# Mutating a nanobody against FlgB

The target was the flagellar basal body rod protein FlgB from Undibacterium: MTHNLQSVTTATVGLALDAATLRHQAIANNIANVNTEGYVPVQINFASYMEQLEQLSAPTQGKGSQKHSIGQLELEPVFDVNGNPAKVSLDTEVAAMAHNTVQYQALIKALNRHYAIMSSAVTDGKK

The starting nanobody, numbered sequentially like the target, was: QVQLQESGGGLVQPGGSLRLSCAASGSDDPVRHMGWYRQTPGNQRELVATISSSGRKNYADSLKGRFTISRENAENTVYLQMNSLKPEDTAIYYCKYILQPARFTLMDYWGQGTQVTVSS

Backbone model:
Amino acid sequence: MTHNLQSVTTATVGLALDAATLRHQAIANNIANVNTEGYVPVQINFASYMEQLEQLSAPTQGKGSQKHSIGQLELEPVFDVNGNPAKVSLDTEVAAMAHNTVQYQALIKALNRHYAIMSSAVTDGKK
Amino acid sequence: QVQLQESGGGLVQPGGSLRLSCAASGSDDPVRHMGWYRQTPGNQRELVATISSSGRKNYADSLKGRFTISRENAENTVYLQMNSLKPEDTAIYYCKYILQPARFTLMDYWGQGTQVTVSS
Repeated sequence: MTHNLQSVTTATVGLALDAATLRHQAIANNIANVNTEGYVPVQINFASYMEQLEQLSAPTQGKGSQKHSIGQLELEPVFDVNGNPAKVSLDTEVAAMAHNTVQYQALIKALNRHYAIMSSAVTDGKK
Repeated sequence: QVQLQESGGGLVQPGGSLRLSCAASGSDDPVRHMGWYRQTPGNQRELVATISSSGRKNYADSLKGRFTISRENAENTVYLQMNSLKPEDTAIYYCKYILQPARFTLMDYWGQGTQVTVSS
């Protein structure tokens, strides 16, 4: 009964970790191109992330029941409020990288606490 | 060398229509976005419309319903159909392409611009 719910929870955190990894790579590329004329910064495509989340919770998990994949998350250009390609700001990108690192660490801690709770519950029910 | 060529600009009466086109040449890199921007003297370039490689369209709110963006994938050509033109639509219209030479690398390229003048 609880195995399916716990499997979806673990897969959801796994997708978030994959997204954080890809975001780190995108930010690093933005930083590397801060002085590149014509460069358009990239970020995770939010619609692709939401599509993967929906697949994790879908009742029809057919063939190739892949919970998530970093290769299925897409990148997109970043635009400013006026619809122009955003300029890379080193300060902003470095702050985003730091924020992403904290988010990654929080996800790892949440996953570890989830496993610790599961392990404690199994041990208590055992004898 | 990536080259963008706009065409279709010109003089038109208020209420009239024009169709702008822009073709890209000089690269085999995937096209991720195409768009139209416009600029009047003394002002910043403003968004008119964009279309993504998946066909997702975005328009400036004030122009929705009068302007339509479309693309021809086989020729890397983007079009802007402008209907019900007003004098305030007078501007230089630029096309812009975003190409993807590498997975994490997007590069924009701008055309030279085509003049659209709406006057009675």

Every structure and effect on binding described here came from computation, and none was measured.

## CDR3 and its neighbors

The first mutant paired F104I with D108I. The binder's F104 had rested against target L22, Q25, A26, N29 and L75, while its D108 touched target G38 and V40. The predicted effect on binding was unfavorable, so the starting sequence remained the working design. I104 lost target L22 and A26, I108 added P85, and both kept their backbone hydrogen bonds, to N29 and G38 respectively. Binder T105 also gained a hydrogen bond to target N29. Isoleucine branches beside the backbone and may have fitted awkwardly at either site.

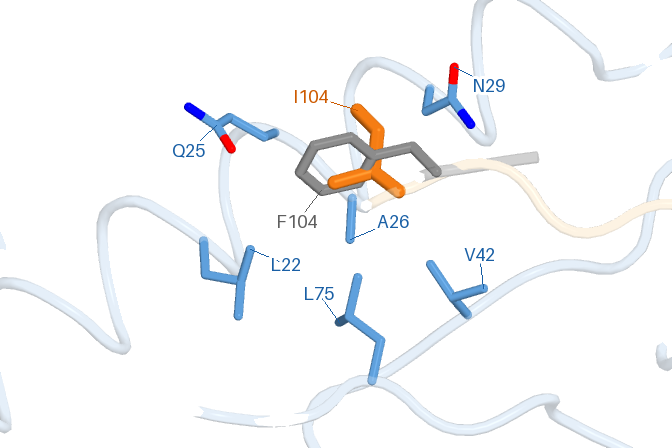
F104I near target L22, Q25, N29 and L75, with the old side chain gray, the new one orange and target residues blue. In every panel, a dashed line is a polar contact in that particular model; the description keeps to bonds found in a majority of the models.

L106V changed a binder leucine that paired backbone to backbone with target V40 and lay against V40, V42 and P77. Carrying it, the binder was predicted to bind far worse than the working design. No reliable bound arrangement emerged. Valine, shorter and branched near the backbone, probably could not fill this hydrophobic patch.

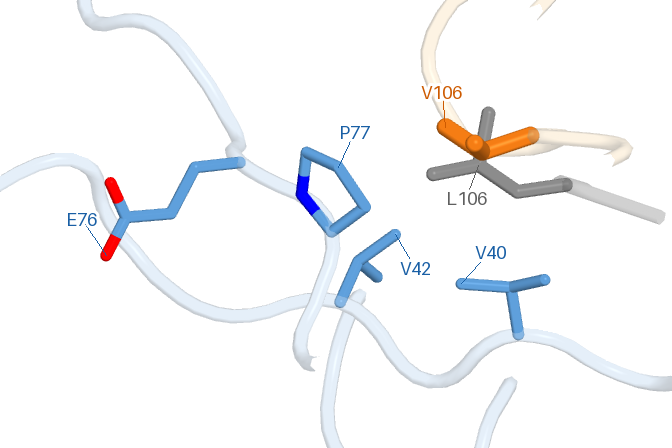
L106V beside target V40, V42 and P77.

H33F and I98Y altered two binder residues that shared target P77 and F79, with I98 also reaching V40. Taken together, they appeared to disfavor binding in the prediction. F33 kept its partners, but Y98 lost P77 and the binder shifted. Its R32 gained a salt bridge to target E74, while its backbone hydrogen bonds to target N29 and V40 broke. The larger rings may have crowded CDR3 out of position.

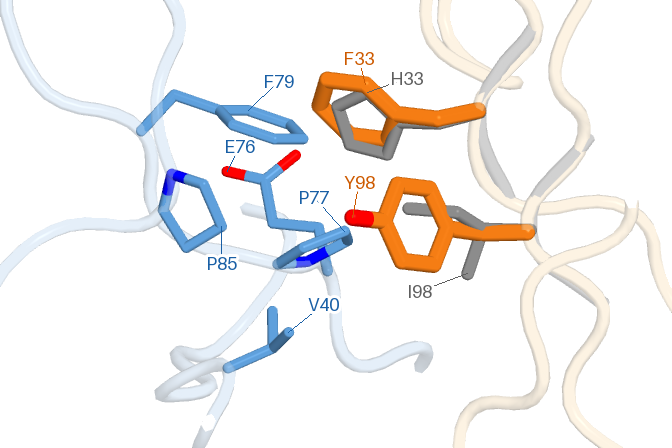
I98Y and H33F near target V40, P77 and F79, with the old binder laid onto the new pose.

Next came R56L, at a CDR2 position without a steady target contact, and M107H, where methionine covered target G38 and Y39. With these swapped in, the binder ended up much weaker in the prediction. The complex could not be modelled with confidence. Losing a flexible nonpolar cover for that loop may have mattered, though R56L could also have contributed.

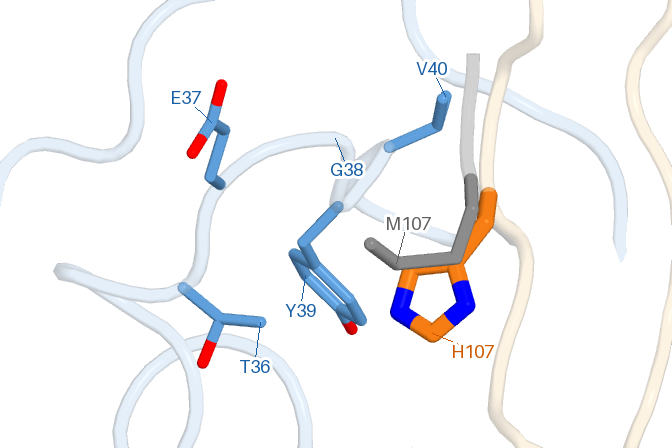
M107H by target G38 and Y39.

K57I changed a binder residue with no lasting target contact, and F104L trimmed the ring that lay along the target's helix. What the pair did was boost predicted binding, and this mutant became the working design. I57 still made no steady contact. L104 retained only target Q25 and N29, including the backbone hydrogen bond. A large ring was apparently dispensable, but the contacts did not explain the gain.

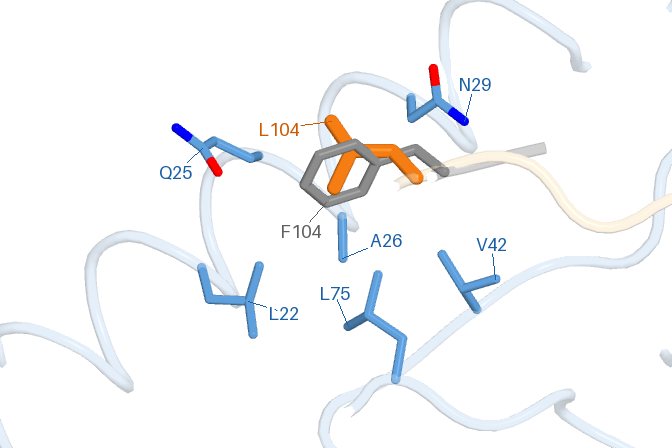
F104L against target L22, Q25, N29 and L75.

## The target's strands and adjoining surface

R56H, L106P and D108M came together. Binder R56 grazed target N45 and E76, while L106 and D108 made the backbone pairings with target V40 and G38. The predicted effect was strongly unfavorable, and no dependable complex was found. Proline has no backbone NH to donate, so L106P plausibly disrupted the pairing, although it was not tested alone.

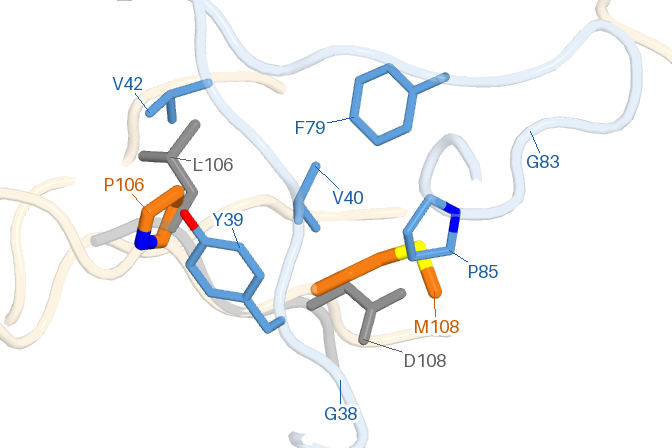
L106P and D108M along target G38, Y39, V40 and V42.

The next mutant combined R32K, R103N and L106Y. Binder R32 hydrogen-bonded to the backbone of target L75, R103 brushed target L22, Q25 and L75, and L106 sat on target V42 and P77. Carrying all three, the binder was expected to bind far worse than the working design. Its placement became uncertain. Tyrosine may have been too bulky, or lysine a poor substitute for arginine's longer, branched hydrogen-bonding tip.

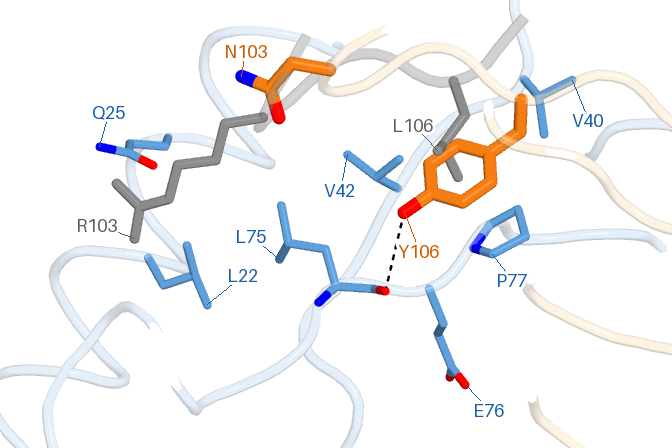
L106Y and R103N near target Q25, V42, L75 and P77.

I57K and L104F restored two starting residues, alongside P101V. Of the three binder positions, only L104 had steady contacts, with target Q25 and N29. Taken as a set, the mutations appeared binding-neutral in the prediction and were not kept. F104 regained target L22 and L75, binder L106 picked up V40, and binder I98 lost P77. The tie suggested that leucine had no clear advantage over phenylalanine, unless another change masked it.

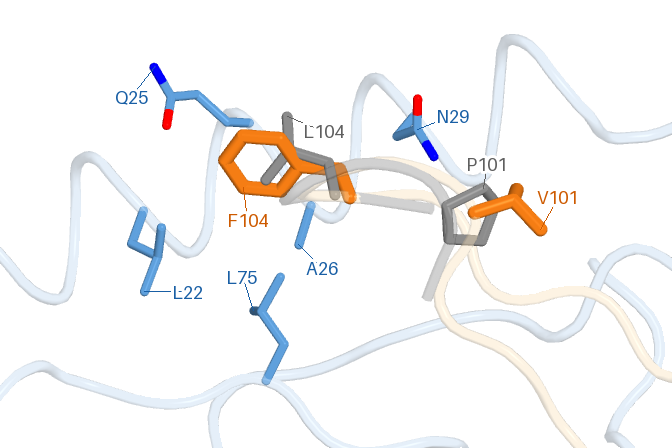
L104F and P101V, with target L22, Q25, N29 and L75.

R32A removed the CDR1 side chain that bonded to the backbone of target L75. With alanine swapped in, the binder ended up a much weaker predicted partner. A32 made no steady target contact. Because this mutation stood alone, it pointed to arginine's reach and hydrogen bond as important in this design.

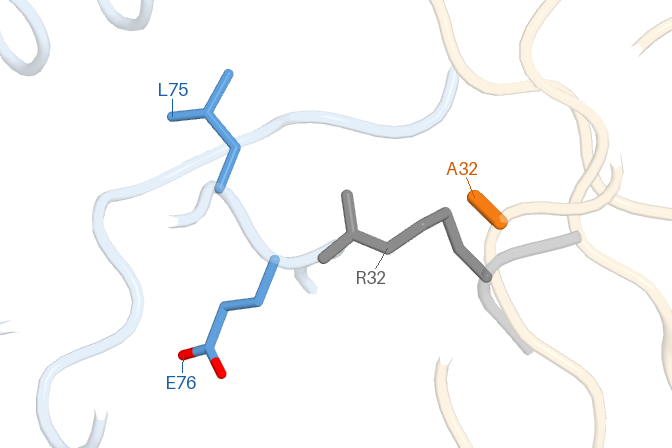
R32A opposite target L75 and E76.

R32Y, R56S and L106I again changed the binder's link to target L75, its glancing contact with N45 and E76, and its leucine over V42 and P77. What they did was sharply reduce predicted binding, leaving no trustworthy model of the complex. Isoleucine shares valine's early branch and may have fitted as poorly, but losing R32 could have been enough.

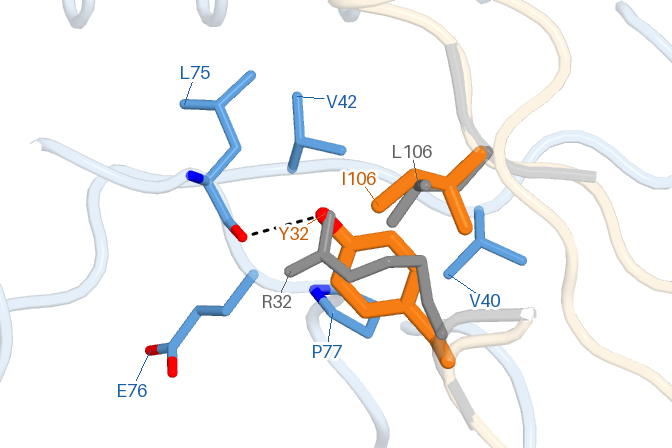
L106I and R32Y near target V40, V42, L75 and P77.

L106E put an acid in place of the binder leucine at target V40, V42 and P77. Its predicted effect was strongly unfavorable. The binder had no convincing position on the target, probably because burying a carboxylate against nonpolar side chains is costly.

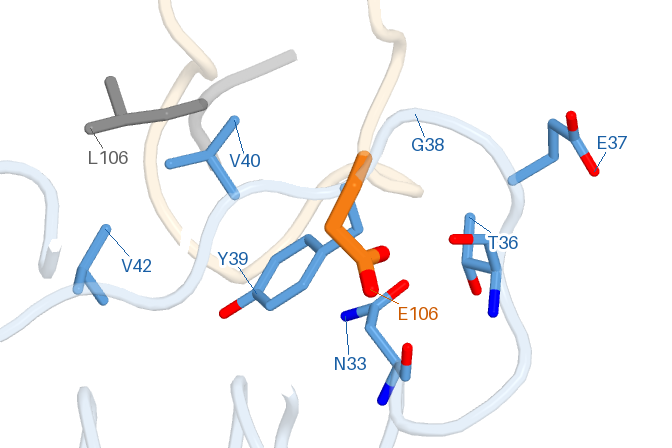
L106E, laid onto the earlier design's pose, near target Y39, V40 and V42.

I98L reshaped the binder side chain touching target V40, P77 and F79. Carrying it, the binder was predicted to bind like the working design, which stayed unchanged. L98 kept V40 and P77 but lost F79, while binder L104 reached target L75. The site seemed to accept either medium-sized aliphatic residue.

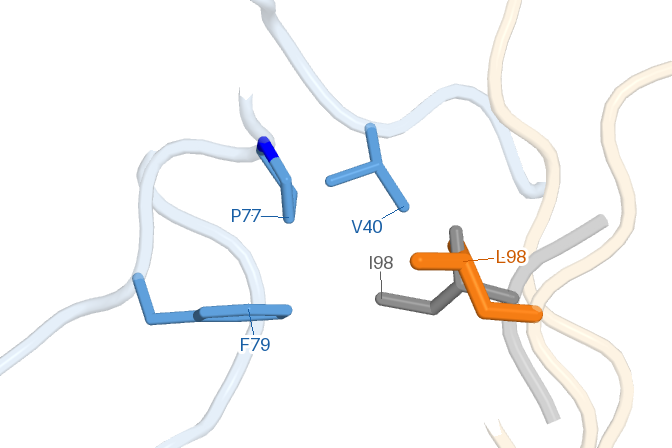
I98L over target V40, P77 and F79.

P101T, L106M and D108A followed. Binder P101 had no steady partner, L106 covered target V42 and P77, and D108 touched target V40. Taken together, they appeared to favor binding in the prediction, and all three entered the working design. M106 kept its backbone pairing with target V40 and spread across V42, L75, E76 and P77. A108 kept only its backbone bond to target G38, and T101 made no steady contact. Methionine's flexible reach was a plausible benefit, as was removing a charge beside V40, but neither was isolated.

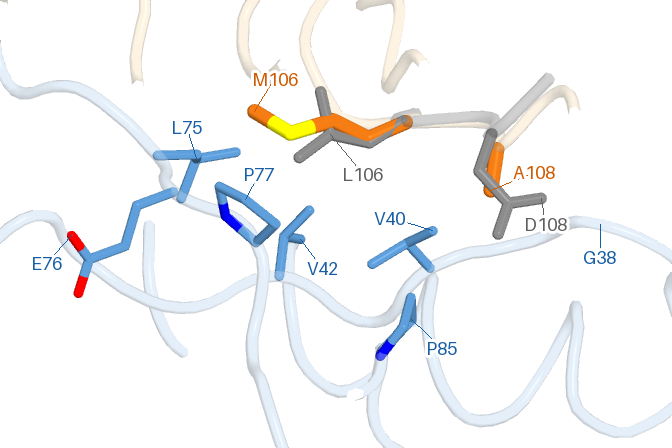
L106M and D108A along target G38, V40, V42, L75 and P77.

## The target's loops and helix

L104Q, T105S and M107F changed three CDR3 residues. L104 lay on target Q25 and N29, T105 bonded to N29 and touched Y39, and M107 covered G38 and Y39. With these swapped in, the binder ended up far weaker in the prediction. Q104 kept its contacts and F107 added target T36, but S105 only skimmed its partners. Binder Y37 moved against target N82 and lost its hydrogen bond to G83, while binder H33 and I98 lost target F79 and V40 respectively. These losses probably outweighed the new packing, though no single mutation could be blamed.

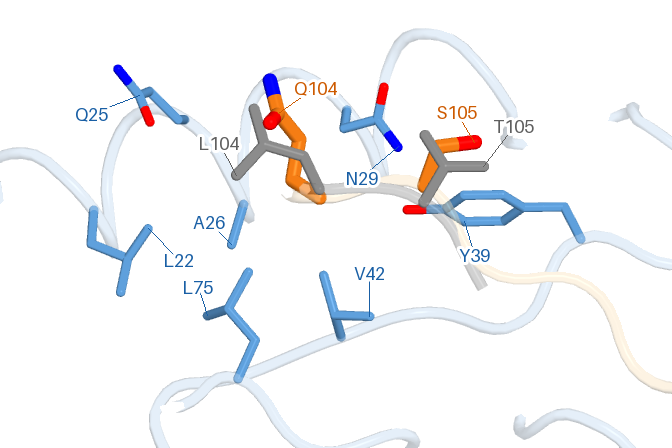
L104Q and T105S near target Q25, N29 and Y39.

K96L replaced a lysine at the base of CDR3 that only grazed target F79 and P85. What it did was boost predicted binding, and it joined the working design. L96 settled onto P85, though binder I98 lost target V40. In the binder's framework, W110 also reached target P85, Y37 packed against G83, and R45 gained a backbone hydrogen bond to N84. Replacing a charge with a hydrophobic side chain likely let this target loop sit closer.

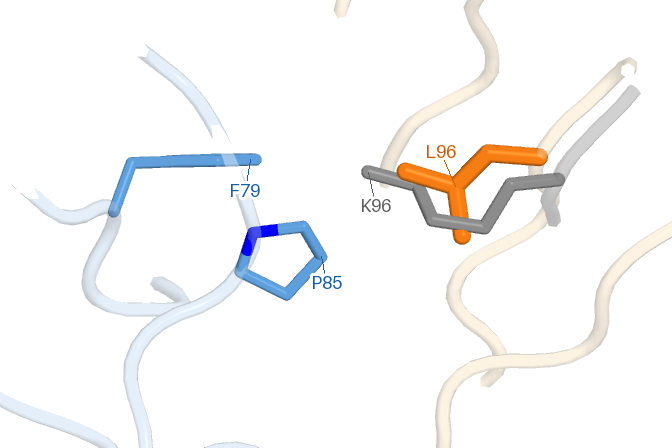
K96L beside target F79 and P85.

I98F and T105E altered the binder's isoleucine on target P77 and F79 and its threonine at target N29 and Y39. The predicted effect was strongly unfavorable. F98 added target V40 and P85, and E105 bonded to target N33 instead of N29. However, binder H33 lost target F79, and M106 lost L75 and E76. As with tyrosine, a ring at 98 may have displaced its neighbors, though the glutamate could also have been responsible.

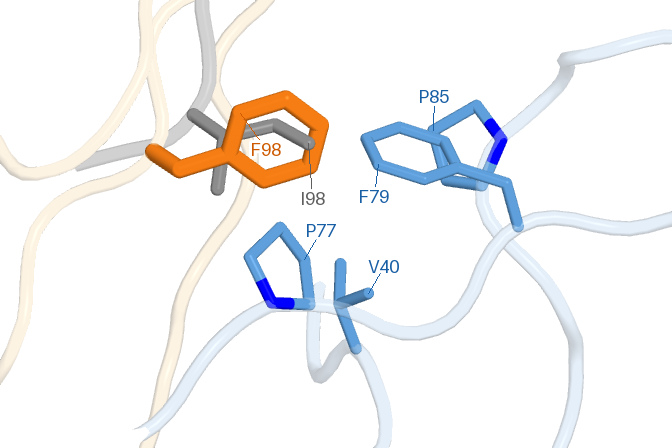
I98F among target V40, P77, F79 and P85.

I98L returned with R103H and L104D. Binder I98 touched target P77 and F79, R103 brushed L22 and L75, and L104 lay on Q25 and N29. Carrying these, the binder was predicted to bind worse than the working design. L98 and H103 kept similar contacts, but D104 lost target Q25 and binder M106 lost L75. Since I98L had been neutral earlier, the short, charged aspartate was a likely cause, although R103H was never tested separately.

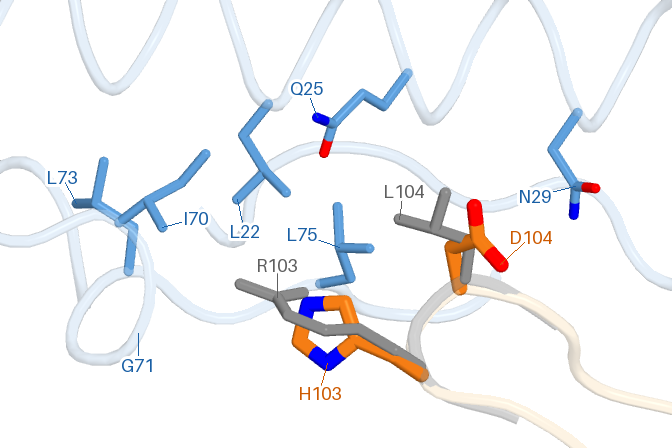
L104D and R103H near target L22, Q25, N29 and L75.

## The whole interface

The best design carried K57I, K96L, P101T, F104L, L106M and D108A. It had a confidently modelled interface and was predicted to bind far better than the start.

Its sequence was: QVQLQESGGGLVQPGGSLRLSCAASGSDDPVRHMGWYRQTPGNQRELVATISSSGRINYADSLKGRFTISRENAENTVYLQMNSLKPEDTAIYYCLYILQTARLTMMAYWGQGTQVTVSS

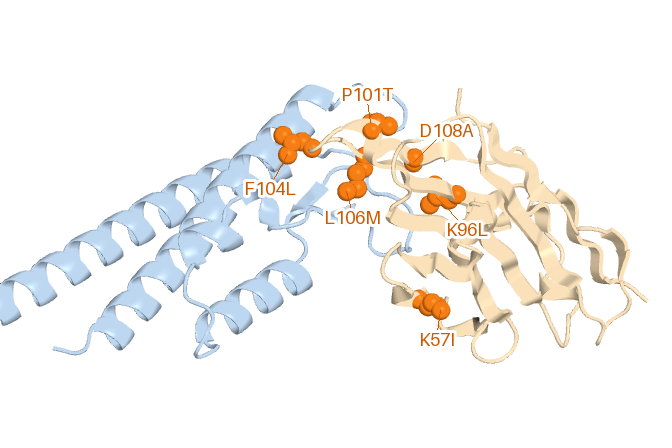
The final complex, with the target pale blue, the binder pale orange and side chains that differ from the start as orange spheres.

The predictions favored a CDR3 held by backbone hydrogen bonds from binder positions 104, 106 and 108 to target N29, V40 and G38. Position 106 was especially selective, suiting methionine or leucine over target V42 and P77. Valine and glutamate there each sharply lowered predicted binding, as did combinations containing proline, tyrosine or isoleucine.

Around that core, the models favored leucine at binder position 96 against target P85, isoleucine or leucine at 98 against P77, and leucine or phenylalanine at 104 along the helix. Alanine sufficed at 108. Binder H33, T105 and M107 were best retained, though they were changed only in combinations, and framework Y37, R45, L47 and W110 held the target's G83–P85 loop. Binder R32 was also worth keeping, even though its bond was not among the final model's steady contacts.

The predictions argued against charge at binder positions 96 and 106 and, less certainly, against rings at 98 and polar residues at 104. They favored nonpolar side chains that filled their sites while leaving the backbone pairing and neighboring contacts intact.